Mutations in an antibody Fv against a Pseudarthrobacter three-helix bundle protein

The target is a three-helix bundle dimerization domain-containing protein from an unclassified Pseudarthrobacter, possibly one domain of it: MSDDPKEPLVLRLVERLAASYPELPRDHIEGVVAEEYDVLDHHARIRTYIPILVERSAWNRLHREGTRLSP

The starting Fv, numbered sequentially along each chain, is: VH: QVQLVESGGGLIQPGGSLRLSCAVSGFTFSKNLMTWVRQAPGKGLEWVSVISSDGDTDYADSVVGRFTISRDNSKNTLYLQMNSLRAEDTAVYYCASPNLEEKGSLAFAYWGQGTLVTVSS VL: DIQMTQSPSTLSASVGDRVTITCRASQSVRDFLAWYQQKPGKAPKLLIYDASSLQSGVPSRFSGSGSGTEFTLTISSLQPDDFATYYCQQYISFDSPTFGQGTKVDIK

Predicted complex (target, then binder):
């Protein structure tokens, strides 16, 4: 049985982020996404919008990291 | 152009009931989170209730069991059924919604003008 | 629930002043923080979302900063249109958001 209904959404998001930040290690991107998911999942009972917020938060974190590499 | 227009407010005695409506245009209503926020006279903003696009709901402790949020996606209309009204429910009631389509944020970008509910004997 | 506390509760300022309003959360809200402006008899108006992003149509003299538990709204040069009450709001709990108690900006 499926124990984690968020896995397909997380996988798709990681794939999109990896395409946008090919210089970042995939396991780092996975860690960022998982961390943002855990934070938001802790705060909300309604699950509908968690993927949108995770995506926004993960993009924002990775964008800040990318701008540090390219001043 | 986005518009949110509340209606249904008025004067009611304690224990009474009212139904508020919020007519929405200018965004894809069926995909969006909808919220009621109220403001007692001279006081700050207080979140009341939320309904997701999937129909999931949540309520502030002060109204749970007495208020029911609902939506009719075919009419682009949000509702708040308020039962067992109390004097402390006196407030201007706003409907509000985020700009999910453009911003991907759940900050409330859109607000109606508000409708006044006065609960007084 | 996450408590949002604003300071000051009221401030007096003159046109042209730099105005700073702070908002503190009882626990981290990351950058899920909005600022609203409200004038008497009117609905709130979104100024800043995601702690520091300026809403479309809002003058660039408004800015937001901070993350986690401490946030600041700044008006770089106060204009007559800016005398209003300002609210911060967390939405990390987007199904139970909470507002600060408000900061009234009065003309000096």
């Amino acid at each position: 049985m499926s124990d984690d209904p968020k896995e397909p959404l997380v996988l798709r998001l990681v794939e999109r982020l990896a395409a946008s930040y090919p210089e970042l290690p995939r396991d780092h991107i996975e860690g960022v996404v998982a961390e943002e998911y855990d934070v938001l999942d802790h705060h909300a009972r309604i699950r509908t919008y968690i993927p949108i917020l995770v995506e926004r938060s993960a993009w924002n974190r990775l964008h800040r990291e990318g701008t540090r590499l390219s001043p | 152009q986005v518009q949110l227009v509340e209606s249904g407010g008025g004067l009611i005695q304690p224990g009474g009931s009212l139904r508020l409506s919020c007519a929405v245009s200018g965004f894809t209503f069926s995909k969006n989170l909808m919220t009621w926020v109220r403001q007692a006279p001279g006081k700050g903003l207080e979140w009341v209730s939320v309904i997701s696009s999937d129909g999931d709901t949540d309520y502030a402790d002060s109204v749970v069991g007495r208020f029911t949020i609902s939506r009719d996606n075919s009419k682009n209309t949000l509702y708040l059924q308020m039962n067992s009204l109390r004097a402390e429910d006196t407030a201007v009631y706003y409907c509000a919604s985020p700009n999910l389509e453009e911003k991907g944020s759940l900050a409330f970008a859109y607000w109606g003008q508000g409708t006044l509910v006065t609960v007084s004997s | 629930d996450i408590q949002m506390t604003q300071s000051p509760s009221t401030l007096s300022a003159s046109v042209g002043d730099r105005v700073t309003i702070t908002c503190r959360a009882s626990q981290s809200v990351r950058d899920f923080l909005a600022w609203y402006q409200q004038k008497p008899g009117k609905a709130p108006k979104l100024l800043i979302y995601d702690a520091s992003s300026l809403q479309s149509g809002v003058p660039s003299r408004f800015s937001g900063s901070g993350s986690g538990t401490e946030f600041t709204l700044t008006i770089s040069s106060l204009q007559p249109d800016d005398f209003a009450t300002y609210y911060c709001q967390q939405y990390i709990s987007f199904d139970s958001p909470t507002f600060g108690q408000g900061t009234k900006v009065d003309i000096k």

All structures and binding outcomes here are computed, and none has been measured.

The predicted affinity conferred by heavy-chain K31L roughly equals that of the starting design. Lys31, in CDR-H1, only grazes target Tyr49, and leucine does the same. Neither side chain appears to contribute much, and lysine stays.

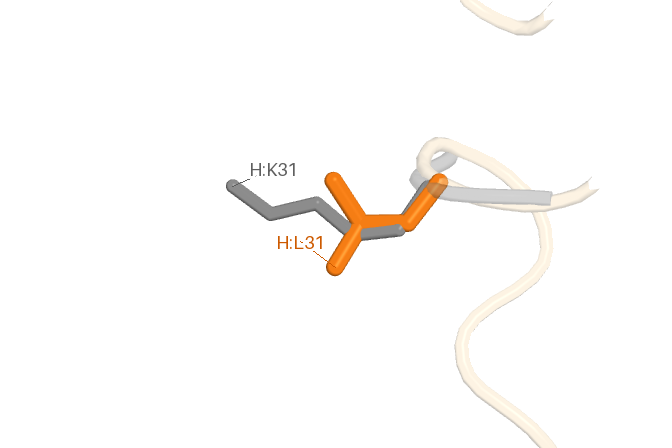
Heavy-chain K31L, with the old side chain gray and the new one orange; target residues, blue in these close-ups, are too distant to be drawn. The close-ups each come from a single predicted structure, whose polar contacts are dashed; only those that persist from model to model count as bonds in the text.

With heavy-chain D58N/G104R, predicted binding improves. In CDR-H3, Gly104 hardly reaches the target, whereas arginine lies against target Ile52 and forms a salt bridge with Glu55. In CDR-H2, Asn58 gives up the salt bridge that aspartate made with target Arg45. The new charge pair plausibly outweighs the lost one, although the mutations are not tested separately. This variant becomes the best design so far.

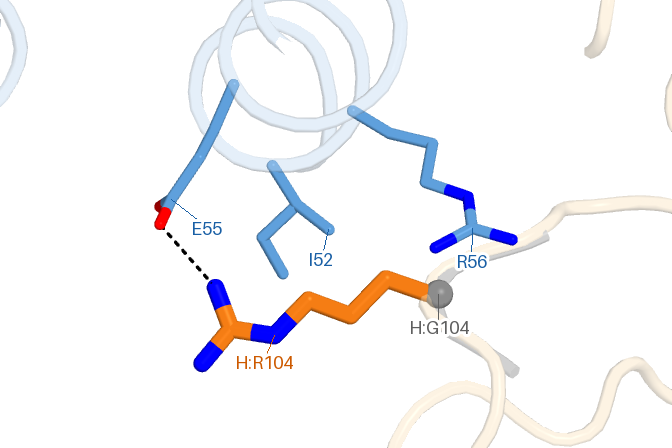
Heavy-chain G104R beside target Ile52, Glu55 and Arg56.

If heavy-chain R104W with light-chain D95N is tested, it is expected to fall far behind the best design so far. The complex cannot be modelled with confidence, so only the earlier contacts offer clues. Tryptophan cannot replace the charge pairing of Arg104 with target Glu55. Asp95, in CDR-L3, hydrogen-bonds to the backbone of target Arg45 and Ile46, a role that neutral asparagine may fill less well. Both mutations are dropped.

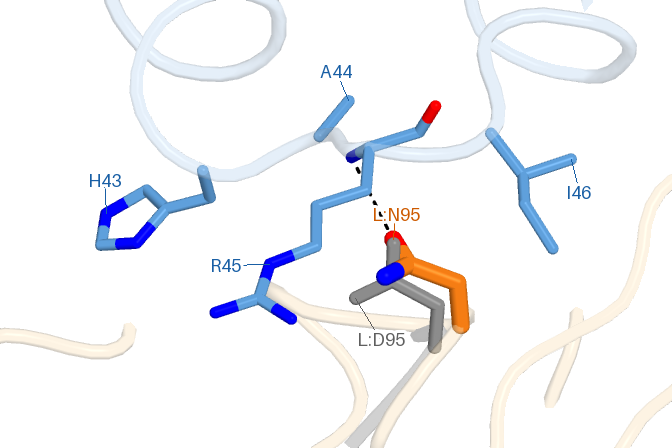
Light-chain D95N at target His43, Ala44, Arg45 and Ile46.

Heavy-chain S53D/K103W seems not to matter for predicted binding. Asp53 preserves the hydrogen bonding of serine to target Tyr49, while Trp103 loses the faint contact of lysine with target Arg56. Elsewhere, light-chain Asp31 and Ser53 gain hydrogen bonds to target Asn60 and Arg56, respectively, and heavy-chain Asp54 loses its bond to target Thr48. These shifts may offset one another, and the variant is not retained.

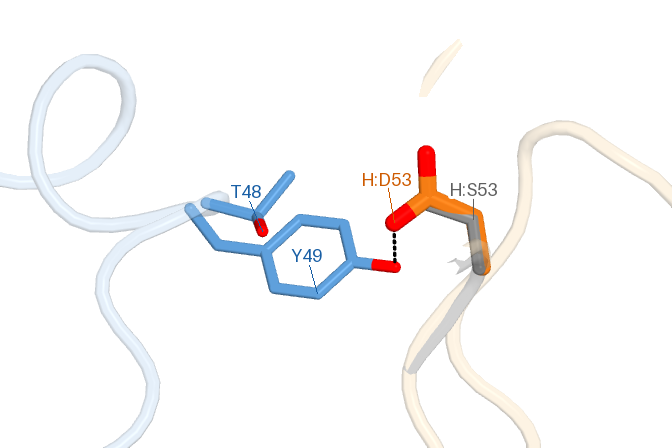
Heavy-chain S53D near target Thr48 and Tyr49, with the old binder overlaid on the new pose.

Heavy-chain S52R with light-chain D50E makes the Fv far inferior to the best design so far in modelled binding. No reliable pose emerges. The small Ser52 sits against target Tyr49, where arginine may lack room. Asp50, in CDR-L2, forms a salt bridge with target Arg56, and glutamate keeps the charge but extends its reach. Either change could be responsible, and neither is kept.

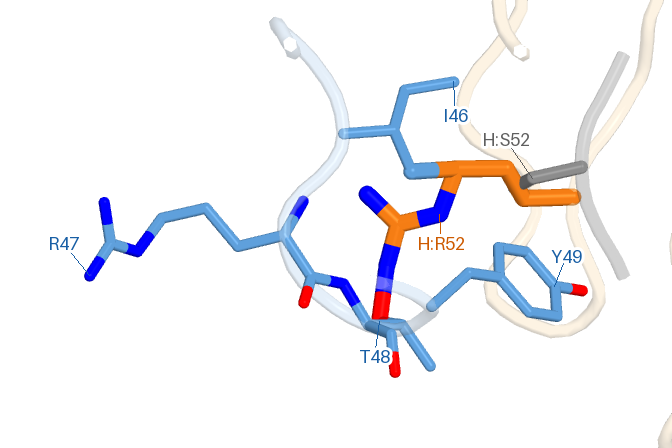
Heavy-chain S52R beside target Ile46, Arg47, Thr48 and Tyr49.

The computed affinity conferred by light-chain I92V trails that of the best design so far. Both residues rest against target His43 from CDR-L3, so the contacts alone do not explain the loss. Valine is shorter by one carbon and may fill the space less completely. Isoleucine remains.

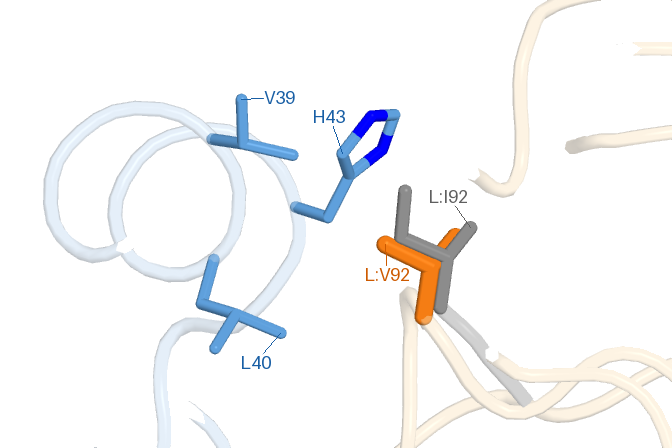
Light-chain I92V near target Val39, Leu40 and His43.

When it comes to light-chain D31T/S96R, predicted binding gets better. Asp31, in CDR-L1, by now only brushes target Asn60, as does threonine, and neither Ser96 nor Arg96 holds a steady contact. Direct contacts therefore leave the gain unexplained. The pair makes the light chain more positive and might alter its loop conformations, but neither mutation can be credited alone. Both are carried forward.

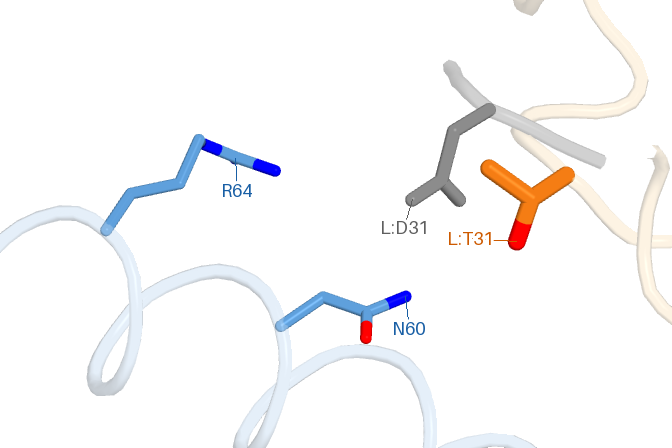
Light-chain D31T with target Asn60 and Arg64.

Heavy-chain V50R with light-chain I92T should, by prediction, come out far behind the best design so far. The model finds no convincing arrangement of the complex. Val50 lies at the margin of target Ile46, and arginine brings bulk and charge to that nonpolar spot. Ile92 now covers target Leu40 as well as His43, which a smaller, polar threonine would probably do poorly. That reading agrees with the valine result, although Arg50 may share the blame. The pair is discarded.

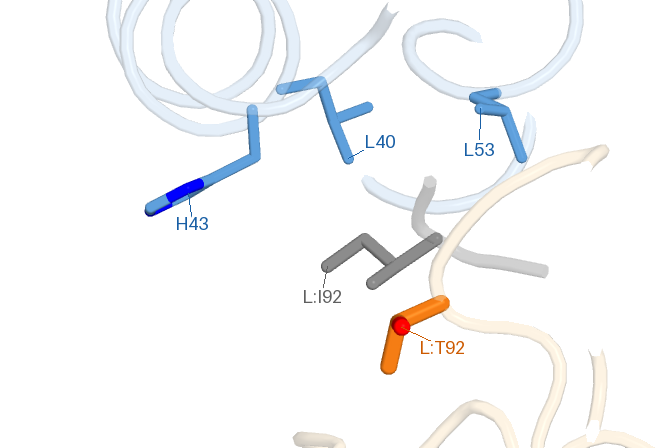
Light-chain I92T facing target Leu40, His43 and Leu53.

Heavy-chain R104N/L106W appears to hurt predicted binding. Asn104 makes no lasting contact, giving up the salt bridge to target Glu55 along with an unfavorable approach to Arg16. Trp106 lies on target Tyr49 and Leu53, as leucine did. Around them, heavy-chain Asp54 and light-chain Ile92 gain packing, but light-chain Phe32 and Phe94 lose touch with target Leu53 and Ile50, respectively. The missing salt bridge and crowding by the indole are both plausible causes, and the earlier residues stay.

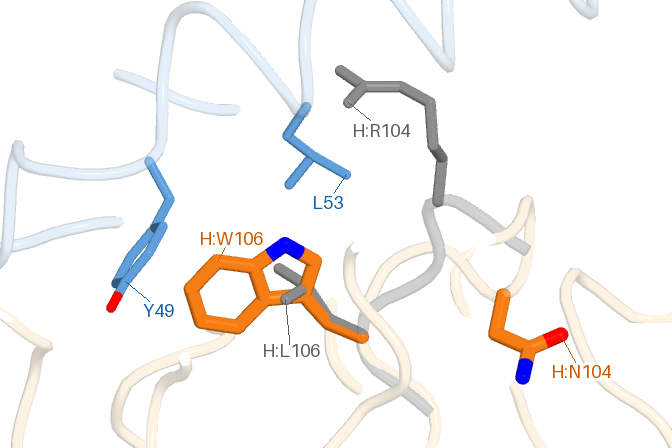
Heavy-chain R104N/L106W with target Tyr49 and Leu53, the old binder overlaid on the new pose.

In terms of modelled binding, light-chain T31R is inferior to the best design so far. Threonine lightly touches target Asn60, whereas arginine brings its positive charge close to target Arg64. Repulsion is a likely cause, and the backbone hydrogen bond between heavy-chain Lys31 and target Tyr49 also disappears. Threonine is retained.

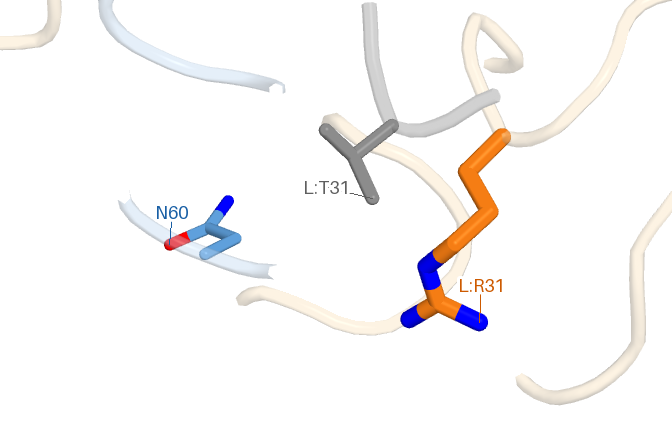
Light-chain T31R near target Asn60.

The predicted affinity conferred by light-chain R30Y exceeds that of the best design so far. Arg30, in CDR-L1, forms a salt bridge with target Glu36 and a hydrogen bond with Ser57. Tyrosine exchanges these for packing against target Val39 and Leu40. Covering this nonpolar patch with a ring may be worth more than the polar contacts of arginine, which compete with water. Tyr30 is adopted.

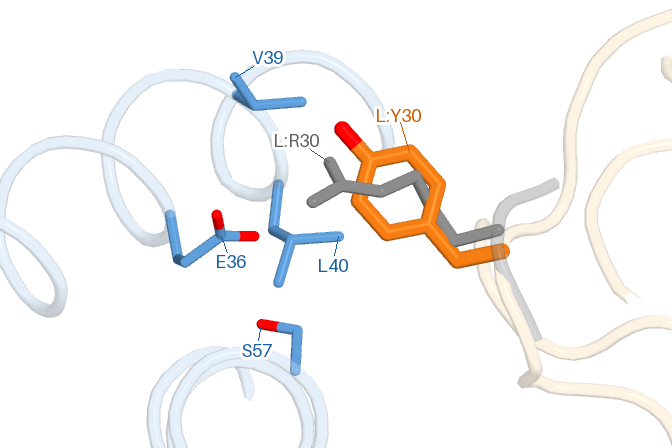
Light-chain R30Y among target Glu36, Val39, Leu40 and Ser57.

With light-chain Y30K, computed binding stays about where it was. Lysine gives up the ring's packing and restores the contacts with target Glu36 and Ser57, while heavy-chain Thr57 loses its backbone hydrogen bond to target Arg45. The position evidently accepts either kind of chemistry, so nonpolar packing cannot be the whole explanation for the gain with tyrosine. The contacts do not show why lysine fares better than arginine. Tyrosine stays.

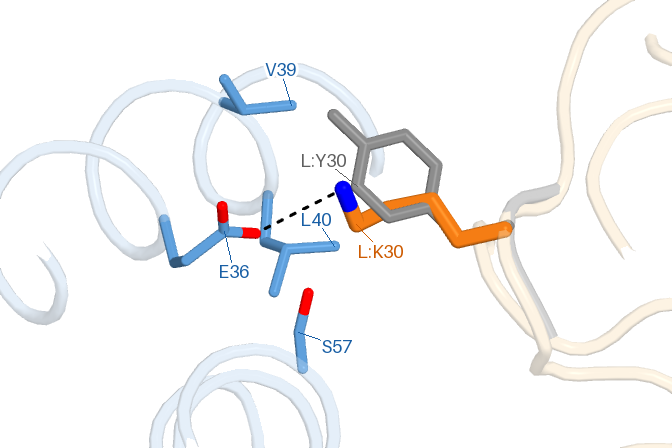
Light-chain Y30K among target Glu36, Val39, Leu40 and Ser57.

If heavy-chain S53V with light-chain Y91T is tested, it is predicted to finish far behind the best design so far. Val53 keeps the backbone hydrogen bond to target Tyr49 but cannot make the side-chain bond that serine and aspartate both provide. Thr91 loses the slight contact of tyrosine with target Leu53, and removing the ring may also unsettle CDR-L3. Heavy-chain Asn58 and Arg104 gain contacts, but heavy-chain Lys31 and light-chain Thr31 lose hydrogen bonds to target Tyr49 and Asn60, respectively. Neither mutation is kept.

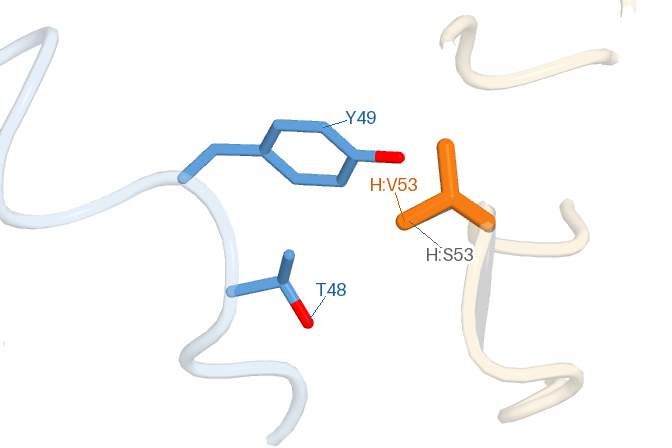
Heavy-chain S53V near target Thr48 and Tyr49, with the old binder overlaid on the new pose.

Heavy-chain L33E/T57R seems to hurt predicted binding greatly. Glu33 retains the backbone bond and packing of leucine with target Tyr49, but putting a carboxylate against that ring is probably costly. Arg57 loses the backbone bond of threonine to target Arg45 and merely skims Ile46. Although heavy-chain Asn58 gains a bond to Arg45, other contacts with target Tyr49, Arg56 and Asn60 vanish. The variant is set aside.

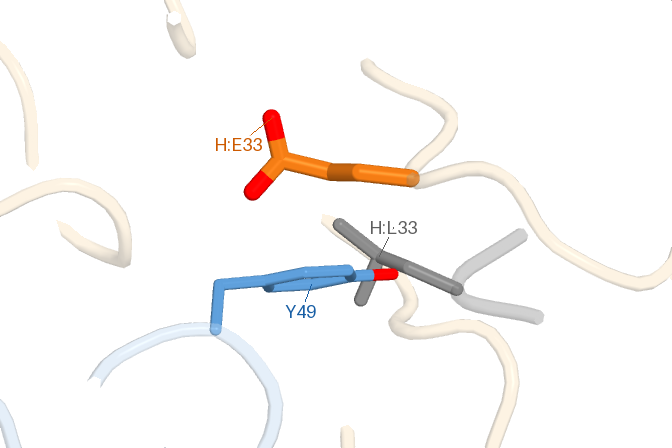
Heavy-chain L33E against target Tyr49.

Heavy-chain L100D with light-chain F32K leaves the Fv far inferior to the best design so far in computed binding. Leu100 packs against target Tyr49, and Phe32 against target Leu40, Leu53 and Arg56. Their charged replacements abandon this packing, with Lys32 only grazing target Ser57, and the salt bridge from heavy-chain Arg104 to target Glu55 also breaks. This largely nonpolar surface appears to need nonpolar partners, though the two effects cannot be separated. Leucine and phenylalanine remain.

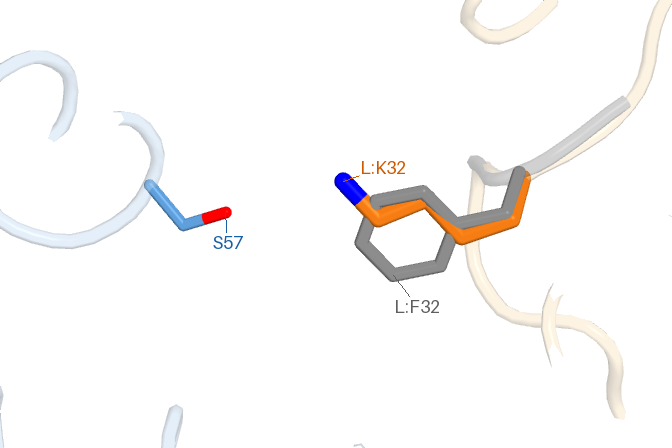
Light-chain F32K near target Ser57, with the old binder overlaid on the new pose.

The predicted affinity conferred by heavy-chain T57E/S105T is about equal to that of the best design so far. Glu57 loses the backbone bond to target Arg45, but neighboring Asn58 gains a hydrogen bond to that residue, perhaps compensating. Thr105, like serine, scarcely reaches target Ile52. The mutations are not adopted.

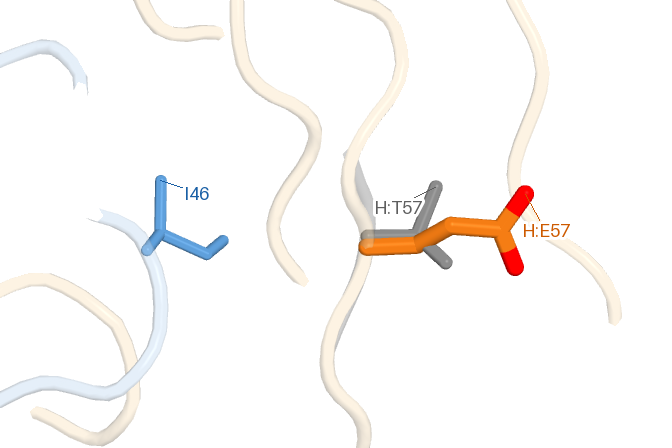
Heavy-chain T57E near target Ile46.

The best design overall combines heavy-chain D58N/G104R with light-chain R30Y/D31T/S96R. It is predicted to bind far better than the starting Fv, with a confidently modelled interface. Its sequence is: VH: QVQLVESGGGLIQPGGSLRLSCAVSGFTFSKNLMTWVRQAPGKGLEWVSVISSDGDTNYADSVVGRFTISRDNSKNTLYLQMNSLRAEDTAVYYCASPNLEEKRSLAFAYWGQGTLVTVSS VL: DIQMTQSPSTLSASVGDRVTITCRASQSVYTFLAWYQQKPGKAPKLLIYDASSLQSGVPSRFSGSGSGTEFTLTISSLQPDDFATYYCQQYISFDRPTFGQGTKVDIK

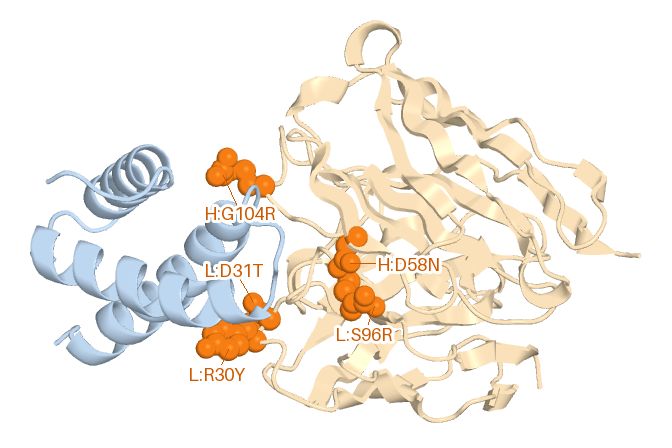
The final complex, with the target pale blue, the binder pale orange and side chains that differ from the start as orange spheres.

Against this target, the predictions favor nonpolar coverage of Tyr49, Leu53 and Leu40, supplied by heavy-chain Leu33, Leu100 and Leu106 and light-chain Phe32, Ile92 and Phe94. Beside Tyr49, they favor a small residue at heavy-chain position 52 and a hydrogen-bonding side chain at 53. Light-chain Asp95 holds the backbone of the target loop at Arg45 and Ile46, while heavy-chain Arg104 and light-chain Asp50 complement target Glu55 and Arg56. Light-chain position 30 does well with tyrosine or lysine, and position 31 with neutral threonine.

The predictions most directly disfavor shortening light-chain Ile92 and placing arginine at light-chain position 31, near target Arg64. On the less certain evidence of paired mutations, they also argue against charges in the nonpolar contacts, bulky residues at heavy-chain positions 50 and 52, and giving up the salt bridge to target Glu55.